User: How does a nanobody grip a patch that is mostly helix, paved with small alanines that offer little to hold, and dotted with arginines and glutamates that need suitable partners? The target is a HAD-IA family hydrolase from a Chloroflexota bacterium.
Target sequence: MPSVMIKAILFDLDDTLFSLSGCEAEALRRTLGSVGLLESLPADFVQRYAAISSGYWLAKAADDDTRATRAHIIESSWRDFLARFDLDASRALELAEAFWAAFCASSALNPGAREVVENLAGQYRLGMVTNGYSDSQRGRLAAAGWSDRFDPLLISEEAGVAKPDPRIFQMALERLDLGAADVLYVGDSLSHDREGCLRAGIRFCHYCPDPAPATGAPKCYYRIRNLLDLEGLLRELA
Starting nanobody, the first working design: QVQLVETGGGLVQPGGSLRLSCTASGFTSSILGMTWYRQAPGKQRELVAVIVGDDGWTNYTDSVRGRFTISRDNTKNMVYLQMNSLKPEDTAVYYCNVGILKSWGQGTQVTVSS

This is the structural model for those sequences.
């Protein structure tokens, strides 16, 4: 067979179509603004929050202890954030709750994401495989006007399994009623998306806007630096 | 312990209006962030509207923008969802929620049909 035509495109959500840092920044600004604290923070407060938050998420992953809840991680991140800026840390739960509500309604997209999704709709089946929570993933999709855009929509919390485990990709293929060769996956993570696609036999397109790929990057994957380049790639694969 | 009670659902014809209320109790301070969700039969629970802070920053899922309005009364720890120009696709059980908790009340049924 000369080439297998792509029939469906699976997207990652965070740091592919959506800017995770952009959604966090929007949520932080809305939350801190609602209590009059925004003006008292340094310009890099978003990055400082992200550093604290990522520390808790990494500790959860390394501990292999499922007793740490999302609520605990986010509240602890807020408590440490408030303490580091000499703010009232007893407000941590209140602010964490507001932050999560705002985050779940955030729709900061990466450049070209809206255009590429809208241009490809109707030409391909569009689906999504994402690691995350039901409320944040579905909420942000809804805020972007994409409540029904992606079918299948596989979210790791709902599926009970996460990338890079090939089972979540296999669930997507079953929902599509397609073989792995019929599908292109577009994602940003080598450890989750590329690894999962490799295990599932799905062709992987690495979205990587940075100009220099890592030395020794696998030659068998596709790479785009701009989401709008995906249309050109799909024409080449036809 | 935080408790959320939704009221105001009912049967309404297309184009009609309903006002949902969410009463929150068990809080020791003001509630900064509150969200309305809905769940139609056979579908996942979806975000409808969010309100954050006393100034009332709001956002909505695209399908209800311009038709639904979320608001709050901090003196009563209440959040409202005014639903206008209702459509059959708005039929669902509606829930309110506070922030990152996954505790859900019973919800209130909204049915839009002729």
């Amino acid at each position: 067979m000369p080439s297998v035509m792509i029939k469906a495109i699976l997207f990652d959500l965070d740091d592919t179509l959506f800017s995770l840092s952009g959604c966090e920044a929007e949520a932080l600004r809305r939350t801190l603004g609602s209590v009059g604290l925004l003006e008292s923070l340094p310009a890099d407060f978003v990055q400082r929050y992200a550093a604290i938050s990522s520390g808790y998420w990494l500790a959860k992953a390394a501990d292999d202890d499922t007793r740490a809840t999302r609520a605990h991680i986010i509240e602890s991140s807020w408590r440490d954030f408030l303490a580091r800026f000499d703010l009232d840390a007893s407000r941590a739960l209140e602010l964490a709750e507001a932050f999560w509500a705002a985050f779940c309604a955030s729709s900061a997209l990466n450049p070209g994401a809206r255009e590429v999704v809208e241009n490809l709709a109707g030409q391909y089946r569009l689906g999504m495989v994402t690691n995350g929570y039901s409320d944040s993933q579905r909420g942000r999709l809804a805020a972007a006007g994409w409540s029904d855009r992606f079918d299948p929509l596989l979210i790791s919390e709902e599926a009970g399994v996460a990338k890079p485990d090939p089972r979540i990709f296999q669930m997507a293929l079953e929902r599509l009623d397609l073989g792995a060769a019929d599908v292109l996956y577009v994602g940003d993570s080598l450890s989750h998306d590329r690894e999962g696609c490799l295990r599932a036999g799905i062709r992987f397109c690495h979205y990587c806007p940075d100009p220099a790929p890592a030395t020794g990057a696998p030659k068998c994957y596709y790479r785009i630096r701009n989401l709008l380049d995906l249309e050109g790639l799909l024409r080449e694969l036809a | 312990q935080v408790q959320l009670v939704e009221t105001g659902g009912g049967l309404v014809q297309p184009g009609g209006s309903l006002r949902l209320s969410c009463t929150a109790s068990g809080f020791t301070s003001s509630i900064l962030g509150m969200t309305w969700y809905r769940q139609a039969p056979g579908k996942q629970r979806e975000l409808v509207a969010v309100i954050v802070g006393d100034d009332g920053w709001t956002n909505y899922t695209d399908s209800v923008r311009g038709r639904f309005t979320i608001s709050r009364d901090n003196t009563k720890n209440m959040v409202y969802l005014q639903m206008n120009s209702l459509k059959p696709e708005d039929t669902a059980v509606y829930y309110c929620n506070v922030g990152i908790l996954k505790s859900w009340g019973q919800g209130t049924q909204v049915t839009v049909s002729s």

Advisor: It needs hydrophobic side chains that cover the alanines and polar ones that suit the charges. Numbering here runs sequentially along each chain. Both the structures and the shifts in binding come from a model that scores predicted interfaces, not from experiments.

In the starting model, binder W57 in CDR2 lies against target R30 and A102, while V50 and V52 cover target A101, A102 and A105. Binder N59 hydrogen-bonds to the backbone of target A105. In CDR1, L32 rests on target V35, E94 and A98, and S30 hydrogen-bonds to E94. In CDR3, I100 meets target A71, I74 and W100, and K102 pairs with E157 but sits near the like charge of R70. Framework residues Q44, L47 and D62 add contacts at the edge.

User: Take a mutant with three substitutions: S29H and S30R in CDR1, and G53Y in CDR2. How does it fare?

Advisor: It is predicted to impair binding, so the working design stays as it is. Before the change, S29 only grazes target E94, S30 hydrogen-bonds to that same glutamate, and G53 lies at the fringe near target S34. The model gives no reliable placement for the mutant, so its new contacts can't be read. Nor can the loss be assigned to any one of the three.

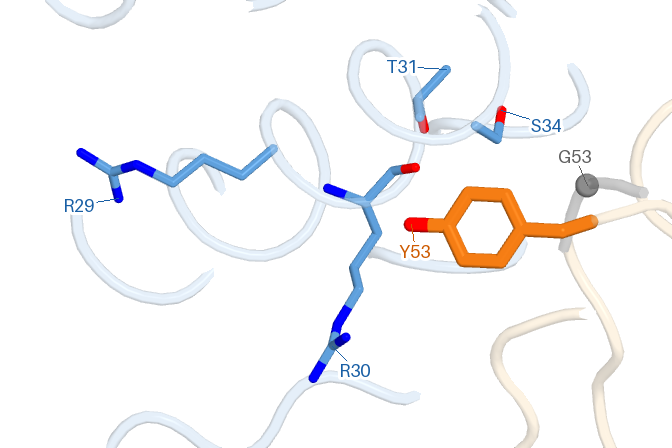
Close-up of G53Y, with the old side chain in gray, the new one in orange, and target residues R29, R30, T31 and S34 in blue. Dashes in these pictures mark polar contacts in a single prediction; a bond that most other predictions lack is treated as absent in the text.

User: K102 in CDR3 sits between a target arginine and a target glutamate. What does K102E do?

Advisor: Predicted binding is about the same, and the substitution is not carried forward. K102 has a salt bridge with target E157 but a like charge close by in R70. E102 reverses the arrangement: it forms a salt bridge with R70 and gives up the one with E157. One plausible reading is that the gain and the loss roughly cancel.

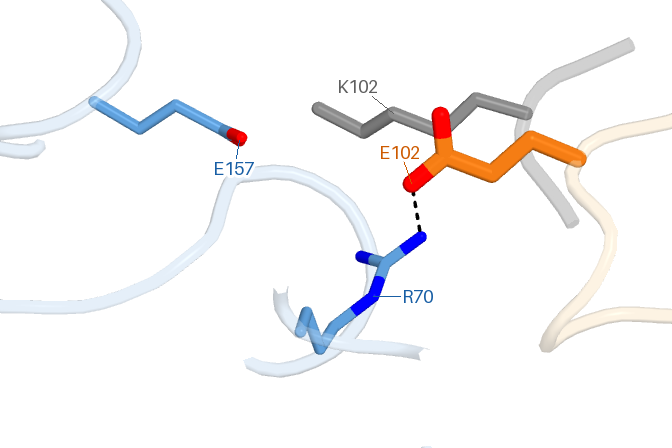
Close-up of K102E, with target residues R70 and E157.

User: Next is I100V, a one-carbon trim in CDR3.

Advisor: The modelled interface deteriorates, and I100 stays. In the working design this isoleucine packs against target A71, I74 and W100. The mutant has no dependable pose, but valine is smaller, so it probably fills this hydrophobic spot less well.

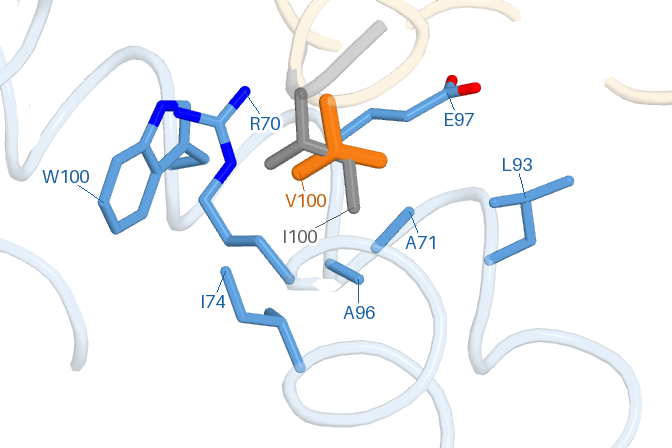
Close-up of I100V, with target residues R70, A71, I74, L93, A96, E97 and W100.

User: And N59I, at the end of CDR2?

Advisor: This one is predicted to weaken binding, and the working design keeps N59. The asparagine side chain hydrogen-bonds to the backbone of target A105. Isoleucine is similar in bulk but has no polar group to make that bond, which likely accounts for the loss, although the mutant's own pose is uncertain.

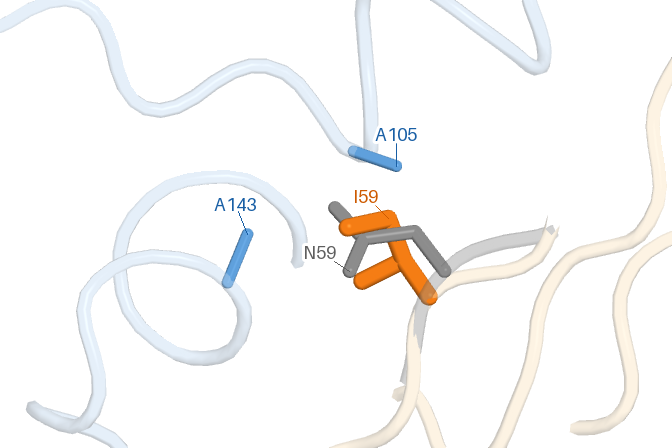
Close-up of N59I, with target residues A105 and A143.

User: Now a mutant that touches all three loops: S30A in CDR1, V52I in CDR2 and G99E in CDR3.

Advisor: Predicted binding is much weaker, and none of the three is kept. S30 starts with its hydrogen bond to target E94, V52 packs on A102, and G99 lightly touches E97 and W100. Alanine can't replace the serine's hydrogen bond, and E99 brings negative charge near target E97; either could contribute. The substitutions come together and the mutant's pose is unreliable, so the cause stays open.

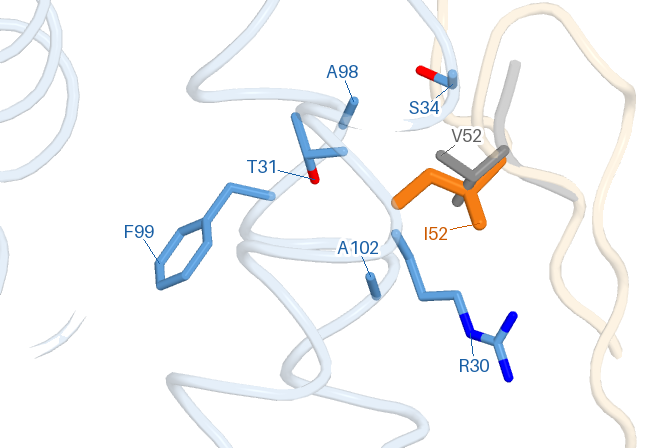
V52I laid onto the earlier design's pose, with target residues R30, T31, S34, A98, F99 and A102.

User: What about V50M and N59S in CDR2, combined with I100W in CDR3?

Advisor: The mutant is predicted to impair binding severely, and the working design is unchanged. All three positions already have work to do: V50 packs on target A101 and A105, N59 bonds to the backbone of A105, and I100 sits against A71, I74 and W100. Tryptophan is far larger than isoleucine and may not fit the same space, but no variant here separates its effect from the other two, and the model settles on no clear pose.

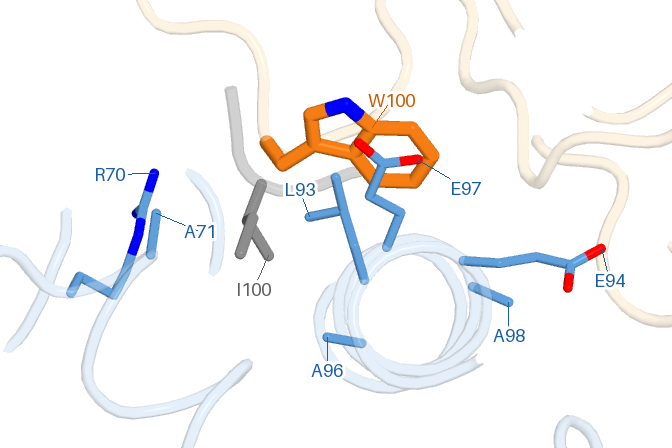
I100W laid onto the earlier design's pose, with target residues R70, A71, L93, E94, A96, E97 and A98.

User: W57 in CDR2 lies beside target R30. Could a glutamate pair with that arginine? Consider W57E.

Advisor: The modelled interface deteriorates sharply, so W57 remains. The tryptophan covers both target R30 and A102. Glutamate has the right charge for the arginine, but it lacks the broad aromatic surface, and that loss probably outweighs any attraction. With no trustworthy pose, whether E57 ever reaches R30 is unknown.

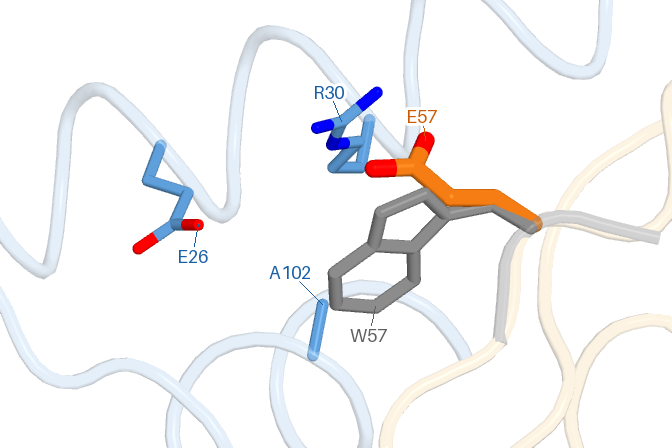
W57E laid onto the earlier design's pose, with target residues E26, R30 and A102.

User: Then G53R, again in CDR2 but at the fringe.

Advisor: It is predicted to weaken binding greatly, and G53 is retained. The glycine scarcely meets target S34, so there is little contact to lose. The trouble may lie in what arrives: a long, charged side chain where there was none. That is only an inference, since the old contacts don't explain so large a drop and the new pose is unclear.

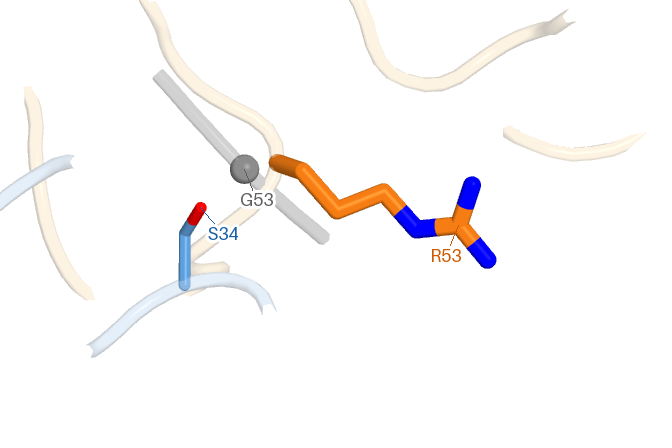
G53R laid onto the earlier design's pose, with target residue S34.

User: Suppose G53R comes with S30Y in CDR1 and W57R in CDR2.

Advisor: Predicted binding is again far weaker, and the working design carries on without them. S30 loses its place beside target E94, and W57 its place over R30 and A102. R57 would also set a positive charge near target R30, which is unlikely to help. G53R is predicted to be very harmful by itself, so this mutant says little about S30Y, and its pose is not dependable.

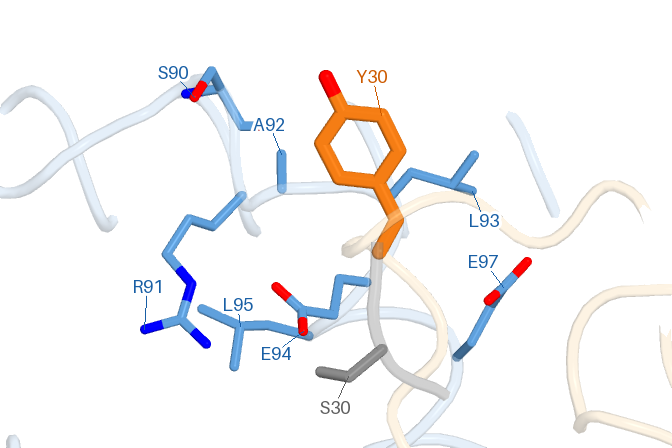
S30Y laid onto the earlier design's pose, with target residues S90, R91, A92, L93, E94, L95 and E97.

User: Another triple: S30K and L32Y in CDR1, with G99N in CDR3.

Advisor: This mutant, too, is predicted to impair binding by a wide margin, and nothing is carried forward. K30 has a charge that could suit target E94, yet any such benefit does not rescue the whole. L32 packs on target V35, E94 and A98, and tyrosine is larger and more polar, so it may sit less comfortably there. The three effects can't be separated, and no firm pose shows where the new side chains go.

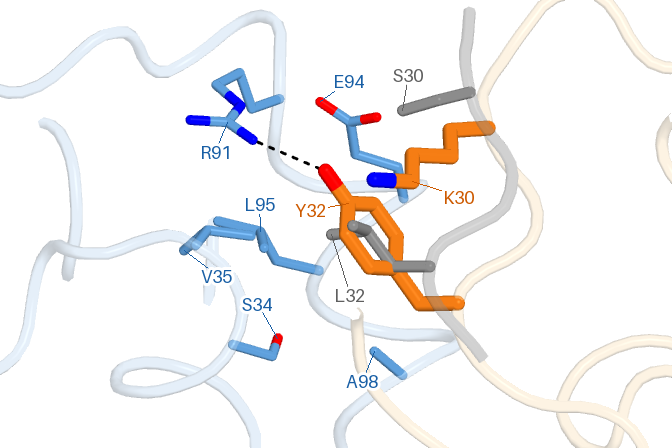
Close-up of L32Y and S30K, with target residues S34, V35, R91, E94, L95 and A98.

User: Next, S30N in CDR1, D54G in CDR2 and I100L in CDR3, all in one mutant.

Advisor: The modelled interface improves greatly, and this mutant becomes the working design. The visible gain is at position 100: I100 touches target A71, I74 and W100, while L100 packs on those three and also on R70, A96 and E97. Leucine is the same size as isoleucine but differently branched, which may let it spread over more of the patch. Elsewhere contacts thin out, as N30 only brushes E94 without the serine's hydrogen bond, and G54 gives up a faint touch on S34. L100 is the likeliest contributor, but the three are not tested apart.

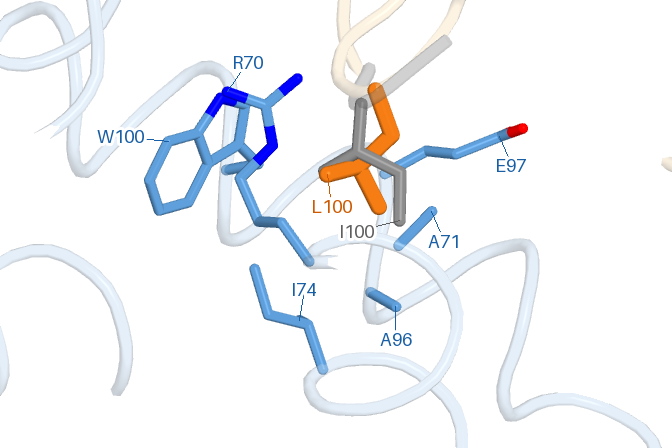
Close-up of I100L, with target residues R70, A71, I74, A96, E97 and W100.

User: On this new working design, what does K102E do?

Advisor: It is predicted to strengthen binding, and E102 is carried forward. The earlier test on the starting design shows no real change, but the setting differs. There, K102 has a salt bridge with target E157 to lose; here, the lysine shows only its uneasy closeness to R70. E102 turns that like-charge contact into a salt bridge, apparently at no matching cost.

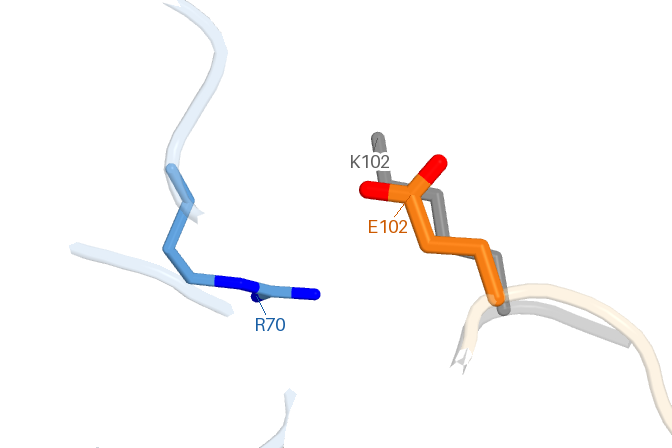
Close-up of K102E in the newer design, with target residue R70.

User: And S29H in CDR1, this time without S30R and G53Y?

Advisor: Predicted binding is stronger, and H29 joins the working design. S29 packs only on target E94. H29 reaches L93, E94 and E97, and hydrogen-bonds to E97, as a larger, polar, aromatic side chain plausibly can. Away from the substitution, binder R65 also gains a hydrogen bond to the backbone of target A143. So histidine itself is acceptable here, and the earlier triple's poor result probably owes more to its companions or to the different background.

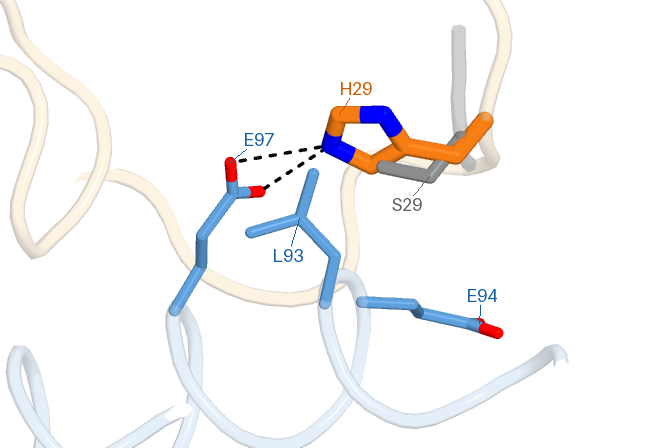
Close-up of S29H, with target residues L93, E94 and E97.

User: Consider N59D, which keeps nearly the same size but adds a negative charge.

Advisor: The substitution is predicted to impair binding severely, so N59 stays. The asparagine's hydrogen bond to the backbone of target A105 disappears, and D59 merely grazes that residue. R65 also loses its bond to the backbone of A143, while Q44 picks up contact with target E158, which evidently doesn't compensate. Similar size is not enough, it seems: a charged carboxylate does not stand in for the neutral amide.

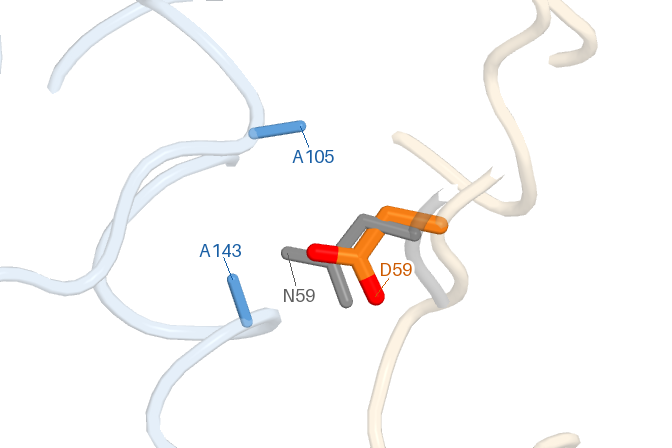
Close-up of N59D, with target residues A105 and A143.

User: And W57Q, a polar but uncharged replacement?

Advisor: Predicted binding is weaker, and W57 is kept. The tryptophan packs on target R30, A102 and A105, whereas Q57 has only a light touch on R30. L100 gains contact with target E97, but R65 loses its hydrogen bond to A143. Glutamine is smaller and not aromatic, so the lost coverage is the likely reason.

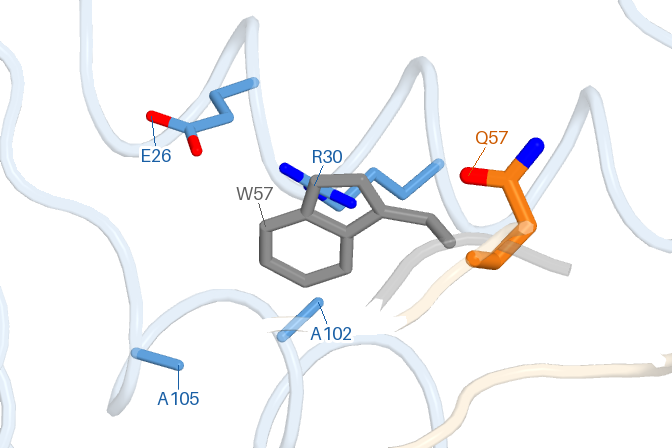
Close-up of W57Q, with target residues E26, R30, A102 and A105.

User: Which design stands as the best overall, and what separates it from the start?

Advisor: It is the working design that carries S29H, S30N, D54G, I100L and K102E, and its predicted binding is far stronger than the start's.
Final sequence: QVQLVETGGGLVQPGGSLRLSCTASGFTHNILGMTWYRQAPGKQRELVAVIVGGDGWTNYTDSVRGRFTISRDNTKNMVYLQMNSLKPEDTAVYYCNVGLLESWGQGTQVTVSS

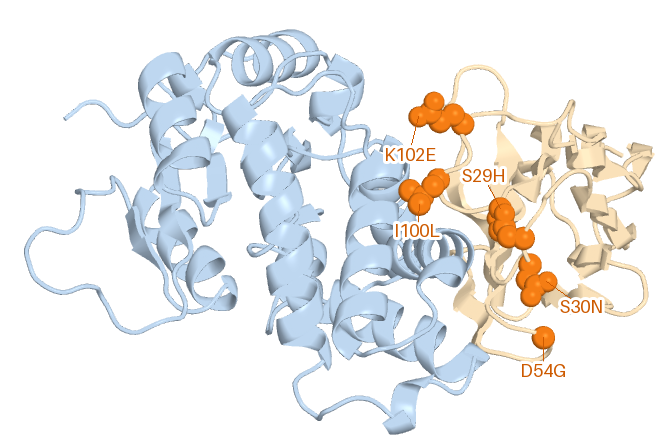
The whole final complex, with the target in pale blue, the binder in pale orange, and the side chains that differ from the start as orange spheres.

User: So what does this target want from a binder?

Advisor: The predictions favor a broad aromatic side chain at position 57, over target R30, A102 and A105. Glutamate and glutamine each do worse there alone, and arginine fares no better in company. Position 59 calls for a neutral side chain that can hydrogen-bond to the backbone of A105. Isoleucine and aspartate both fail, and serine appears only in a poor triple.

Position 100 needs a hydrophobic side chain of the right size and shape for target A71, I74 and W100. Valine falls short, leucine looks best though it is tested only in company, and tryptophan is doubtful for the same reason. L32, V50 and L47 complete the hydrophobic cover over V35, A98, A101 and A105, and the predictions give no reason to disturb them.

Charge should answer charge, but context decides its worth. Histidine at 29 suits the stretch around E94 and E97. Glutamate at 102 can pair with R70, and it helps only when no salt bridge to E157 is given up; that R70 pair is not among the final model's listed contacts, so it deserves some caution. At position 30, asparagine is tolerated within a successful combination, while the other replacements appear only in failing ones, so no rule is safe.

What to avoid is clearest at G53, where arginine is predicted to be very harmful. It is also unwise to trade the tryptophan's coverage for a charge that merely looks complementary. Whether any of these designs truly binds remains unknown.